# Designing a minibinder against an isoprenyl transferase

The target was the isoprenyl transferase of Candidatus Saccharibacteria.

Target sequence: MSEKILPVHVGFIVDGNRRWAKAQGLSAQEGHSAGYEKLREIIIDTIDRGVPYVSAYIFSTENWHRSGPEIKHLMDLVVQMLTRDLHIFVEHGIRLRVAGTRVRLSRRVKKAIDEAEAATKDLTHGTAILSFNYGGHQEIIDAVNTLRKTLSAHKKVTAQIFEQFLYTPDVPPCDLIVRTSGEQRLSNFMLWRSAYSELIFVKKSWPDMTKRDITAILNEYAKRSRRFGG

Starting binder: GYYNFDEAQSRYFARKLKQYLADPDNDVPDKARKLIKKVIKALEDGASSKDINKEIDKLKKYTKKHEDNPSNKLIYTILERYFGR

Co-folded model of the target and the binder:
Amino acid sequence: MSEKILPVHVGFIVDGNRRWAKAQGLSAQEGHSAGYEKLREIIIDTIDRGVPYVSAYIFSTENWHRSGPEIKHLMDLVVQMLTRDLHIFVEHGIRLRVAGTRVRLSRRVKKAIDEAEAATKDLTHGTAILSFNYGGHQEIIDAVNTLRKTLSAHKKVTAQIFEQFLYTPDVPPCDLIVRTSGEQRLSNFMLWRSAYSELIFVKKSWPDMTKRDITAILNEYAKRSRRFGG
Amino acid sequence: GYYNFDEAQSRYFARKLKQYLADPDNDVPDKARKLIKKVIKALEDGASSKDINKEIDKLKKYTKKHEDNPSNKLIYTILERYFGR
Repeated sequence: MSEKILPVHVGFIVDGNRRWAKAQGLSAQEGHSAGYEKLREIIIDTIDRGVPYVSAYIFSTENWHRSGPEIKHLMDLVVQMLTRDLHIFVEHGIRLRVAGTRVRLSRRVKKAIDEAEAATKDLTHGTAILSFNYGGHQEIIDAVNTLRKTLSAHKKVTAQIFEQFLYTPDVPPCDLIVRTSGEQRLSNFMLWRSAYSELIFVKKSWPDMTKRDITAILNEYAKRSRRFGG
Repeated sequence: GYYNFDEAQSRYFARKLKQYLADPDNDVPDKARKLIKKVIKALEDGASSKDINKEIDKLKKYTKKHEDNPSNKLIYTILERYFGR
């Protein structure tokens, strides 16, 4: 088998937890718990296959309209990932990063983020970026506001300078975005970083994803890359 | 700070620094340009993370010390956003 061309950075739009739960007679919270367990599995599997950067869209700036209990459960799950389950990522050598605004986050959530990023910053097997309290519009607006405080009023803004003010400027551009649960749109995910991404849409809800599905997705990426001079 | 460089990140950061130097509108001072070139060389030669961080620290120290020049202030800010805590 010829050497496979792998993406450097894969982004997952992890969709379908609520629909999956409803089909099972389960609560939205139970769906999100199942989705979290799948996320941990797929992040590790994808990085172990040789993809050095994996992003996951886990909570958008638009999700604040959900019920209070659902939001609380989602906050509890991210804290669990960054505290109780942190050792799992450390054991696999995975650096954790959190991309998003900190506005509206509790002190507890912000502390968990800061401590997990600090504890994993030297790990080099791969990097997982959690797009949490993330919105592509908000990322661009935040970059503009930071840039305006830094750059003189007369200096021309270029794409190259602007990119330095995005949330994780050291992370390479996204090569591949995968969305589950059948919708074929970005939903405000990585608007700048995805400009040249391949887009793969799968019908399965996120909790139903398997390692075999990841194999099929990466094979499709490799096939596309060979056609366009990869 | 200490930053661990993987191969993909080293290639990406080297490319970004080269693009920065190639744009004359960035108005990079001669001393900062020389220091950036040393960082690029370390990244491209596959130097250890320790050696790459030494070159980055030299660049950070110089640009911070001379931040009254807006170009140095911008370079320092960019480096802090890449490698800051």

All structures and binding effects described here were inferred by computation, not observed in experiments.

## Backbone hydrogen bonds across the interface

Round 1 made two substitutions in the binder, Tyr3Pro and Arg81Lys. Tyr3, in the N-terminal loop, had hydrogen-bonded to target Arg95 and Asp170; Arg81, in helix 4, to the backbone of target Gln164, Phe165 and Leu166. Computed binding went down, and the starting design remained the template, the best design so far. The variant could not be placed reliably. Proline lacks tyrosine's hydroxyl and lysine lacks arginine's broad array of donors, so either could have been responsible.

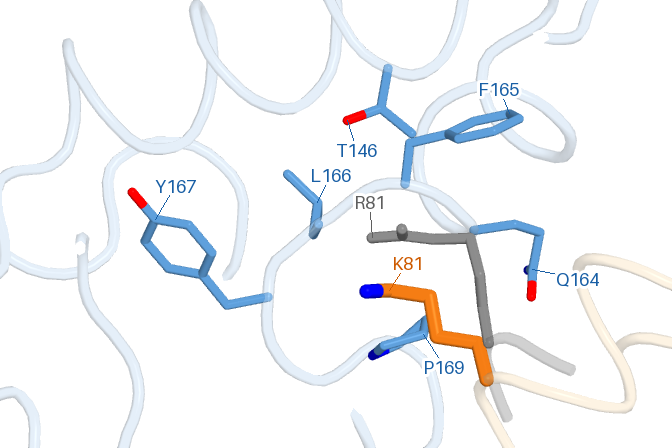
Arg81Lys near target Gln164, Phe165 and Leu166, with the old side chain gray, the new one orange and target residues blue. Each close-up shows one of several predicted models, with close polar atoms joined by dashes; the discussion ignores those that don't recur across predictions.

Round 2 combined Gln9Trp and Gln19Ser in helix 1. Gln9 had hydrogen-bonded to the backbone of target Asp170, while Gln19 grazed target Gln160. The pair lowered computed binding. No dependable pose emerged; tryptophan may have crowded a polar site, though the serine could also have contributed.

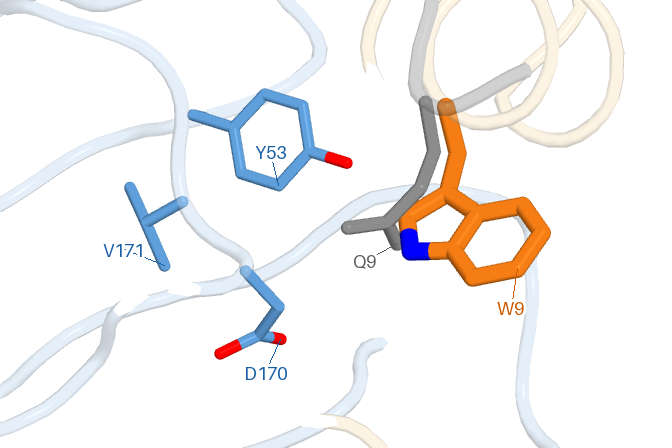
Gln9Trp beside target Tyr53, Asp170 and Val171.

Round 3 tried Asp25Trp, at a loop residue whose backbone had hydrogen-bonded to target Lys155. Computed binding fell. The binding mode became uncertain, perhaps because the loop accommodated a bulky ring poorly.

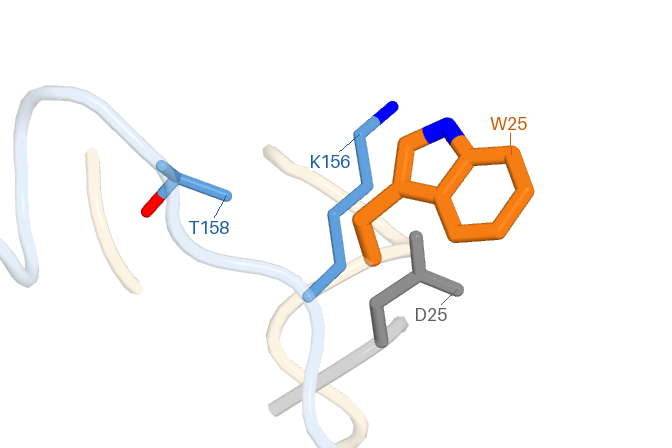
Asp25Trp near target Lys156 and Thr158.

Round 4 revisited that backbone contact with Asp25Asn. Computed binding held about level, and the template kept aspartate. Asn25 only brushed target Lys155, Lys156 and Thr158, suggesting that size mattered more here than charge or the hydrogen bond.

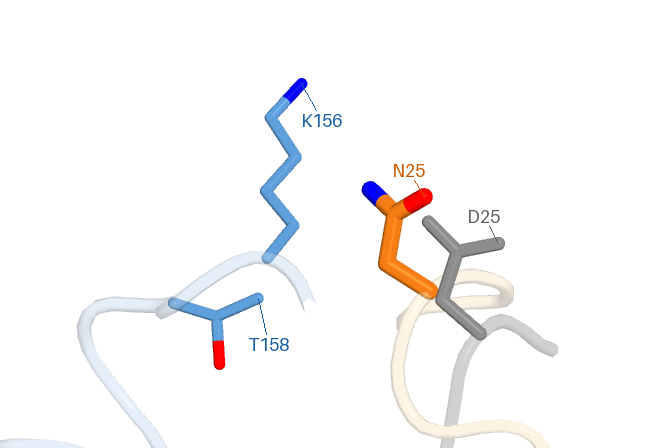
Asp25Asn near target Lys156 and Thr158.

## The binder's helix 4

Round 5 introduced Tyr82Ala. The tyrosine had hydrogen-bonded to target Gln164 and lain against Pro169 and Asp170. Computed binding went up sharply, making this the new template. Ala82 made only slight contact with Pro169 and Asp170. Elsewhere, binder Tyr3 gained packing against target Asp170 while binder Tyr12 lost it, and binder Asp6 settled against target Tyr53. Removing the ring probably let the binder seat better: a residue can make contacts and still be in the way.

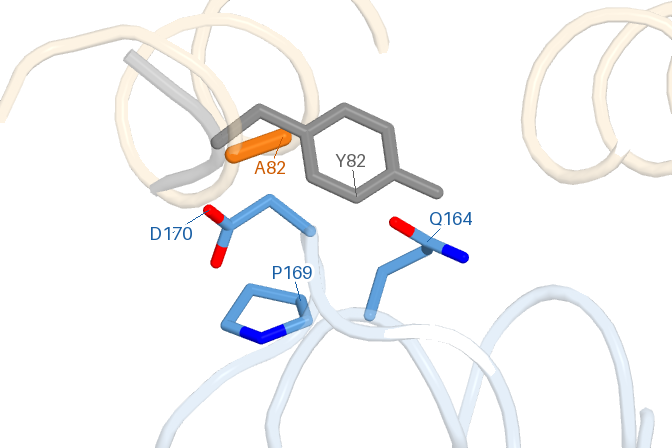
Tyr82Ala facing target Gln164, Pro169 and Asp170.

In round 6, Ile75Met changed a residue with no persistent target contact. Computed binding scarcely moved, and the substitution was not kept. Methionine made no lasting contact either, which probably explained the indifference.

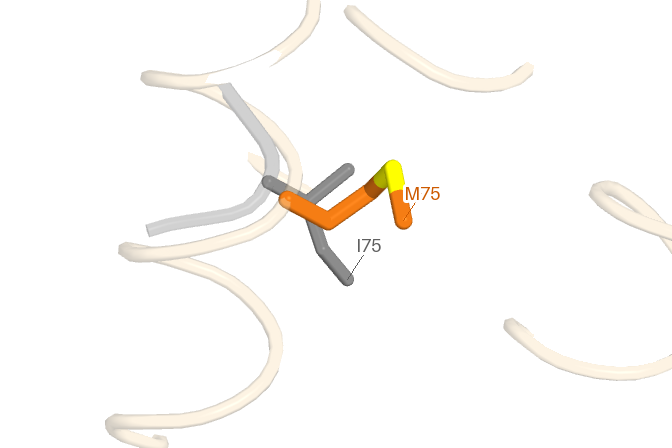
Ile75Met, with no target residue near enough to draw.

Round 7 paired Asp23Glu with Leu74Tyr. Loop residue Asp23 had lightly touched target Thr158, and Leu74 had rested against target Leu151 and Phe165. A steep drop in computed binding followed. The model found no convincing pose. Tyrosine was plausibly too large and polar for that hydrophobic patch, although its effect was not separated from glutamate's.

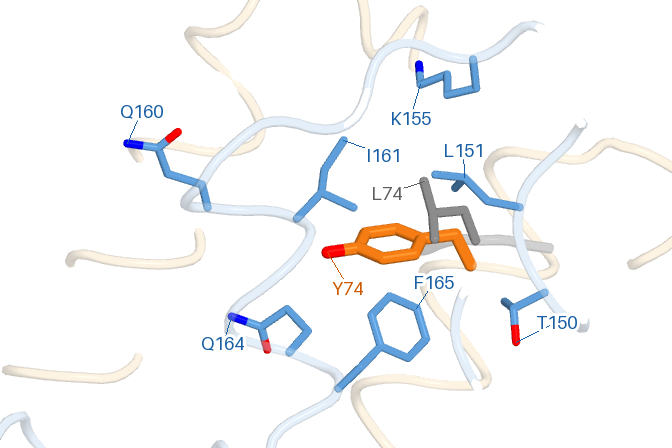
Leu74Tyr among target Leu151, Ile161 and Phe165.

## The N-terminal loop and helix 1

Round 8 made Asp6Leu and Gln9His. Asp6 had packed against and hydrogen-bonded to target Tyr53, while Gln9 now only skimmed target Tyr53, Asp170 and Pro172. Computed binding went far down. The complex was left unresolved. Leucine could not have kept aspartate's side-chain hydrogen bond, and histidine, like tryptophan earlier, may have fitted poorly at position 9.

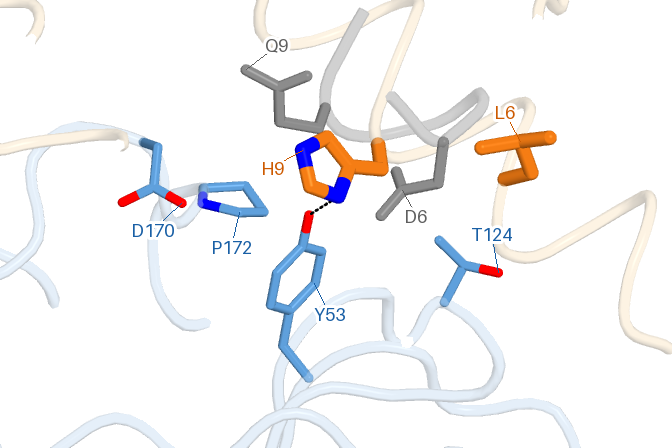
Asp6Leu and Gln9His near target Tyr53, Thr124, Asp170 and Pro172.

Round 9 brought Phe13Glu and Lys16Phe into helix 1. Phe13 had made glancing contact with target Gln164, Pro169 and Asp170, and Lys16 had formed a salt bridge with target Glu163. Computed binding rose, and both substitutions entered the template. Glu13 just reached Gln164, whereas Phe16 lay against target Gln160 and Gln164. Binder Ile78 also gained packing with target Phe165, and binder Asp25 lost its backbone bond. Covering the glutamines with a ring may have been worth more than the salt bridge, but neither substitution was tested alone.

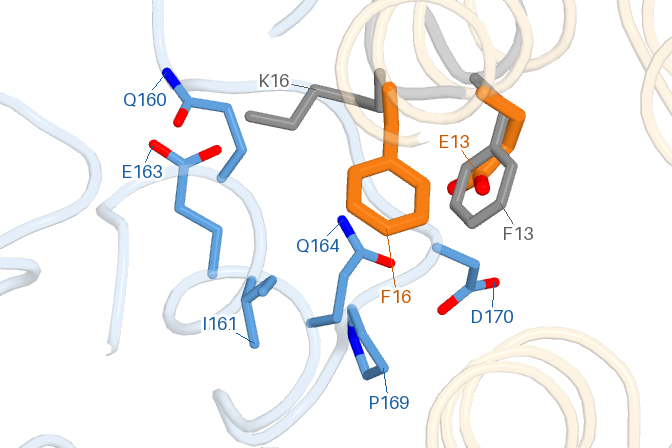
Phe13Glu and Lys16Phe opposite target Gln160, Glu163 and Gln164.

## Around the target's Phe165

Round 10 tested Arg81Gln. Arginine had packed against target Phe165 while bonding to the backbone from Gln164 through Leu166. This sent computed binding down, so arginine stayed. Gln81 retained the packing and the bond to Gln164 but lost those to Phe165 and Leu166. Arginine's reach and guanidinium group probably suited this run of backbone carbonyls, consistent with the earlier lysine variant.

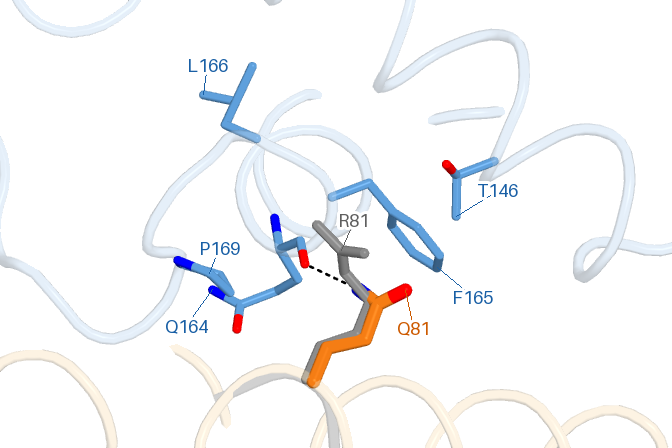
Arg81Gln beside target Gln164, Phe165 and Leu166.

Round 11 made Leu74Gly, where leucine had nestled against target Leu151, Ile161 and Phe165. Computed binding plunged. No trustworthy pose remained. Glycine offers no side chain to bury and tends to destabilize helices, and both effects could have applied.

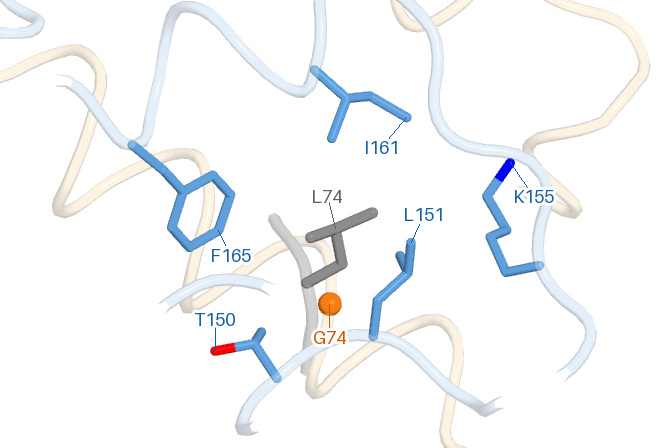
Leu74Gly, overlaid on the template's pose, near target Leu151, Ile161 and Phe165.

## Helix 1 and its surroundings

Round 12 combined Glu13Tyr and Phe16Leu. Glu13 had hardly touched target Gln164, while Phe16 had covered Gln160 and Gln164. Computed binding declined, leaving the template unchanged. Tyr13 hydrogen-bonded to target Gln164 and the Pro169 backbone, and packed against Gln164 and Asp170. However, Leu16 lost Gln160, binder Ala8 lost target Val8, and binder Tyr12 lost target Val171 and Pro172. The new polar contacts apparently did not compensate for the lost nonpolar packing.

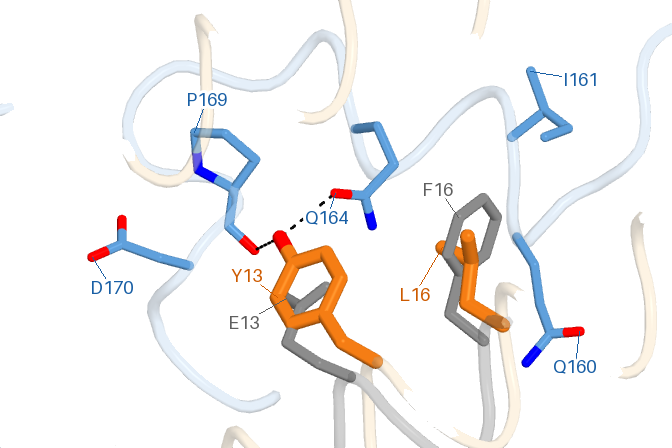
Glu13Tyr and Phe16Leu near target Gln160, Gln164, Pro169 and Asp170.

Round 13 applied Tyr12Asn and Phe16Val. Tyr12 had rested on target Val171, Pro172 and Pro173, and Phe16 on target Gln160 and Gln164. Computed binding went down heavily. The binder could no longer be positioned with confidence, probably because the smaller residues left these surfaces uncovered; each one's share was unknown.

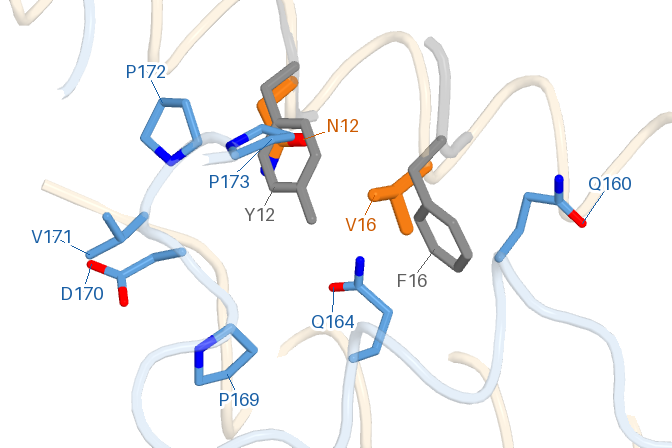
Tyr12Asn and Phe16Val, overlaid on the template's pose, near target Gln160, Gln164, Val171, Pro172 and Pro173.

Round 14 joined Tyr12Phe with Leu74Ile. Tyr12 had contacted target Val171 through Pro173, and Leu74 target Leu151, Ile161 and Phe165. The result was lower computed binding, and neither was kept. Phe12 preserved its packing and added target Asp170. Ile74 lay against target Lys155 and Ile161 but missed Leu151 and Phe165. Binder Asp6 also lost target Tyr53, and binder Tyr3 its bond to target Arg95. Isoleucine's different branching may have shifted the binder, though the missing tyrosine hydroxyl could also have mattered.

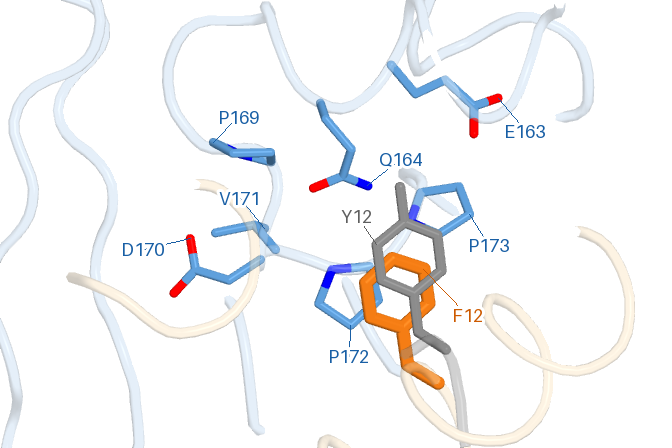
Tyr12Phe against target Asp170, Val171, Pro172 and Pro173.

Round 15 made Glu13Phe and Asn26Gly. Glu13 had brushed target Gln164, and loop residue Asn26 had hydrogen-bonded to target Lys155. Computed binding went up, and the pair was carried forward. Both new residues touched those partners only lightly. Binder Asp23 gained a salt bridge to Lys155 and binder Phe83 reached target Asp170, while binder Tyr3 lost its bond to target Arg95. Glycine may have let the loop rearrange, or restoring the original Phe13 may have helped; the contacts did not settle which.

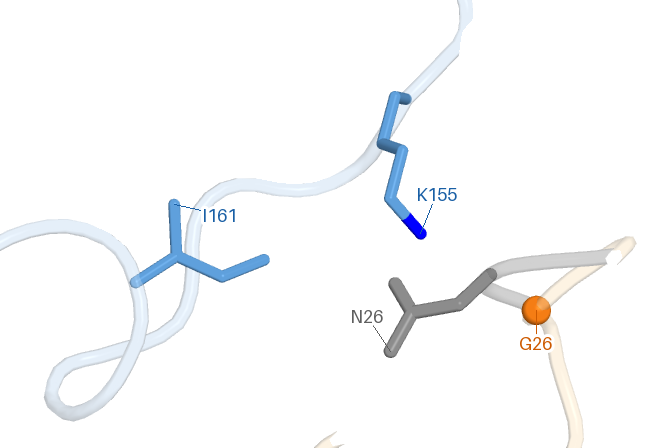
Asn26Gly near target Lys155 and Ile161.

Round 16 tried Gln19Ile, where glutamine had leaned on target Gln160. Computed binding was essentially unchanged, so the template stood. Ile19 kept that contact, although the Asp23 salt bridge and Phe83 packing disappeared. Position 19 apparently did not require a polar side chain.

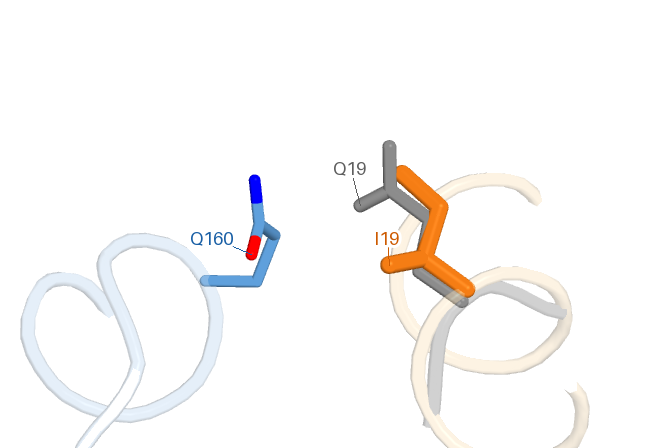
Gln19Ile beside target Gln160.

## The whole interface

The best design came from round 15. It differed from the start by Lys16Phe, Asn26Gly and Tyr82Ala, with far higher computed binding and a confidently predicted interface.

Final binder: GYYNFDEAQSRYFARFLKQYLADPDGDVPDKARKLIKKVIKALEDGASSKDINKEIDKLKKYTKKHEDNPSNKLIYTILERAFGR

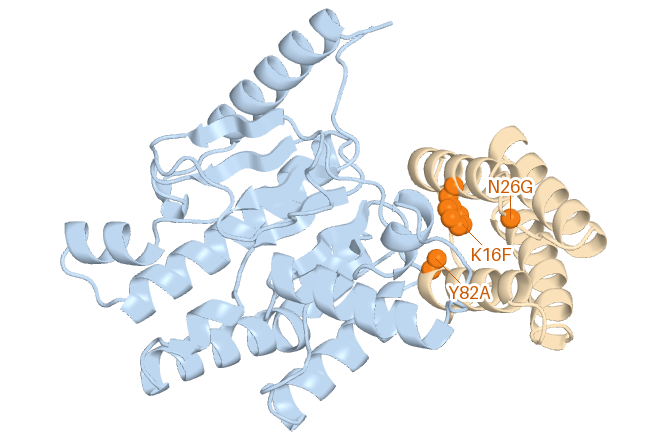
The final complex, with the target pale blue, the binder pale orange and side chains differing from the start as orange spheres.

On helix 4, the predictions favor leucine at binder position 74 against target Leu151, Ile161 and Phe165, supported by binder Thr77 and Ile78. They favor arginine at 81 for the target backbone from Gln164 to Leu166, and a small residue at 82 beside target Asp170.

On helix 1, they favor aromatic rings: Tyr12 over target Val171, Pro172 and Pro173, and Phe16 over target Gln160, Ile161 and Gln164. At the edges, they favor keeping binder Tyr3 and Asp6 as hydrogen-bond partners for target Asp170 and Tyr53, with Gly26 in the loop near target Lys155. These preferences are less certain because they came from paired substitutions.

The predictions argue against bulk at binder positions 25 and 82, glycine at 74 and glutamine at 81. More tentatively, they disfavor rings at 9, smaller residues at 12 and 16, and reshaping Leu74. Overall, they favor a close fit over simply adding hydrogen bonds.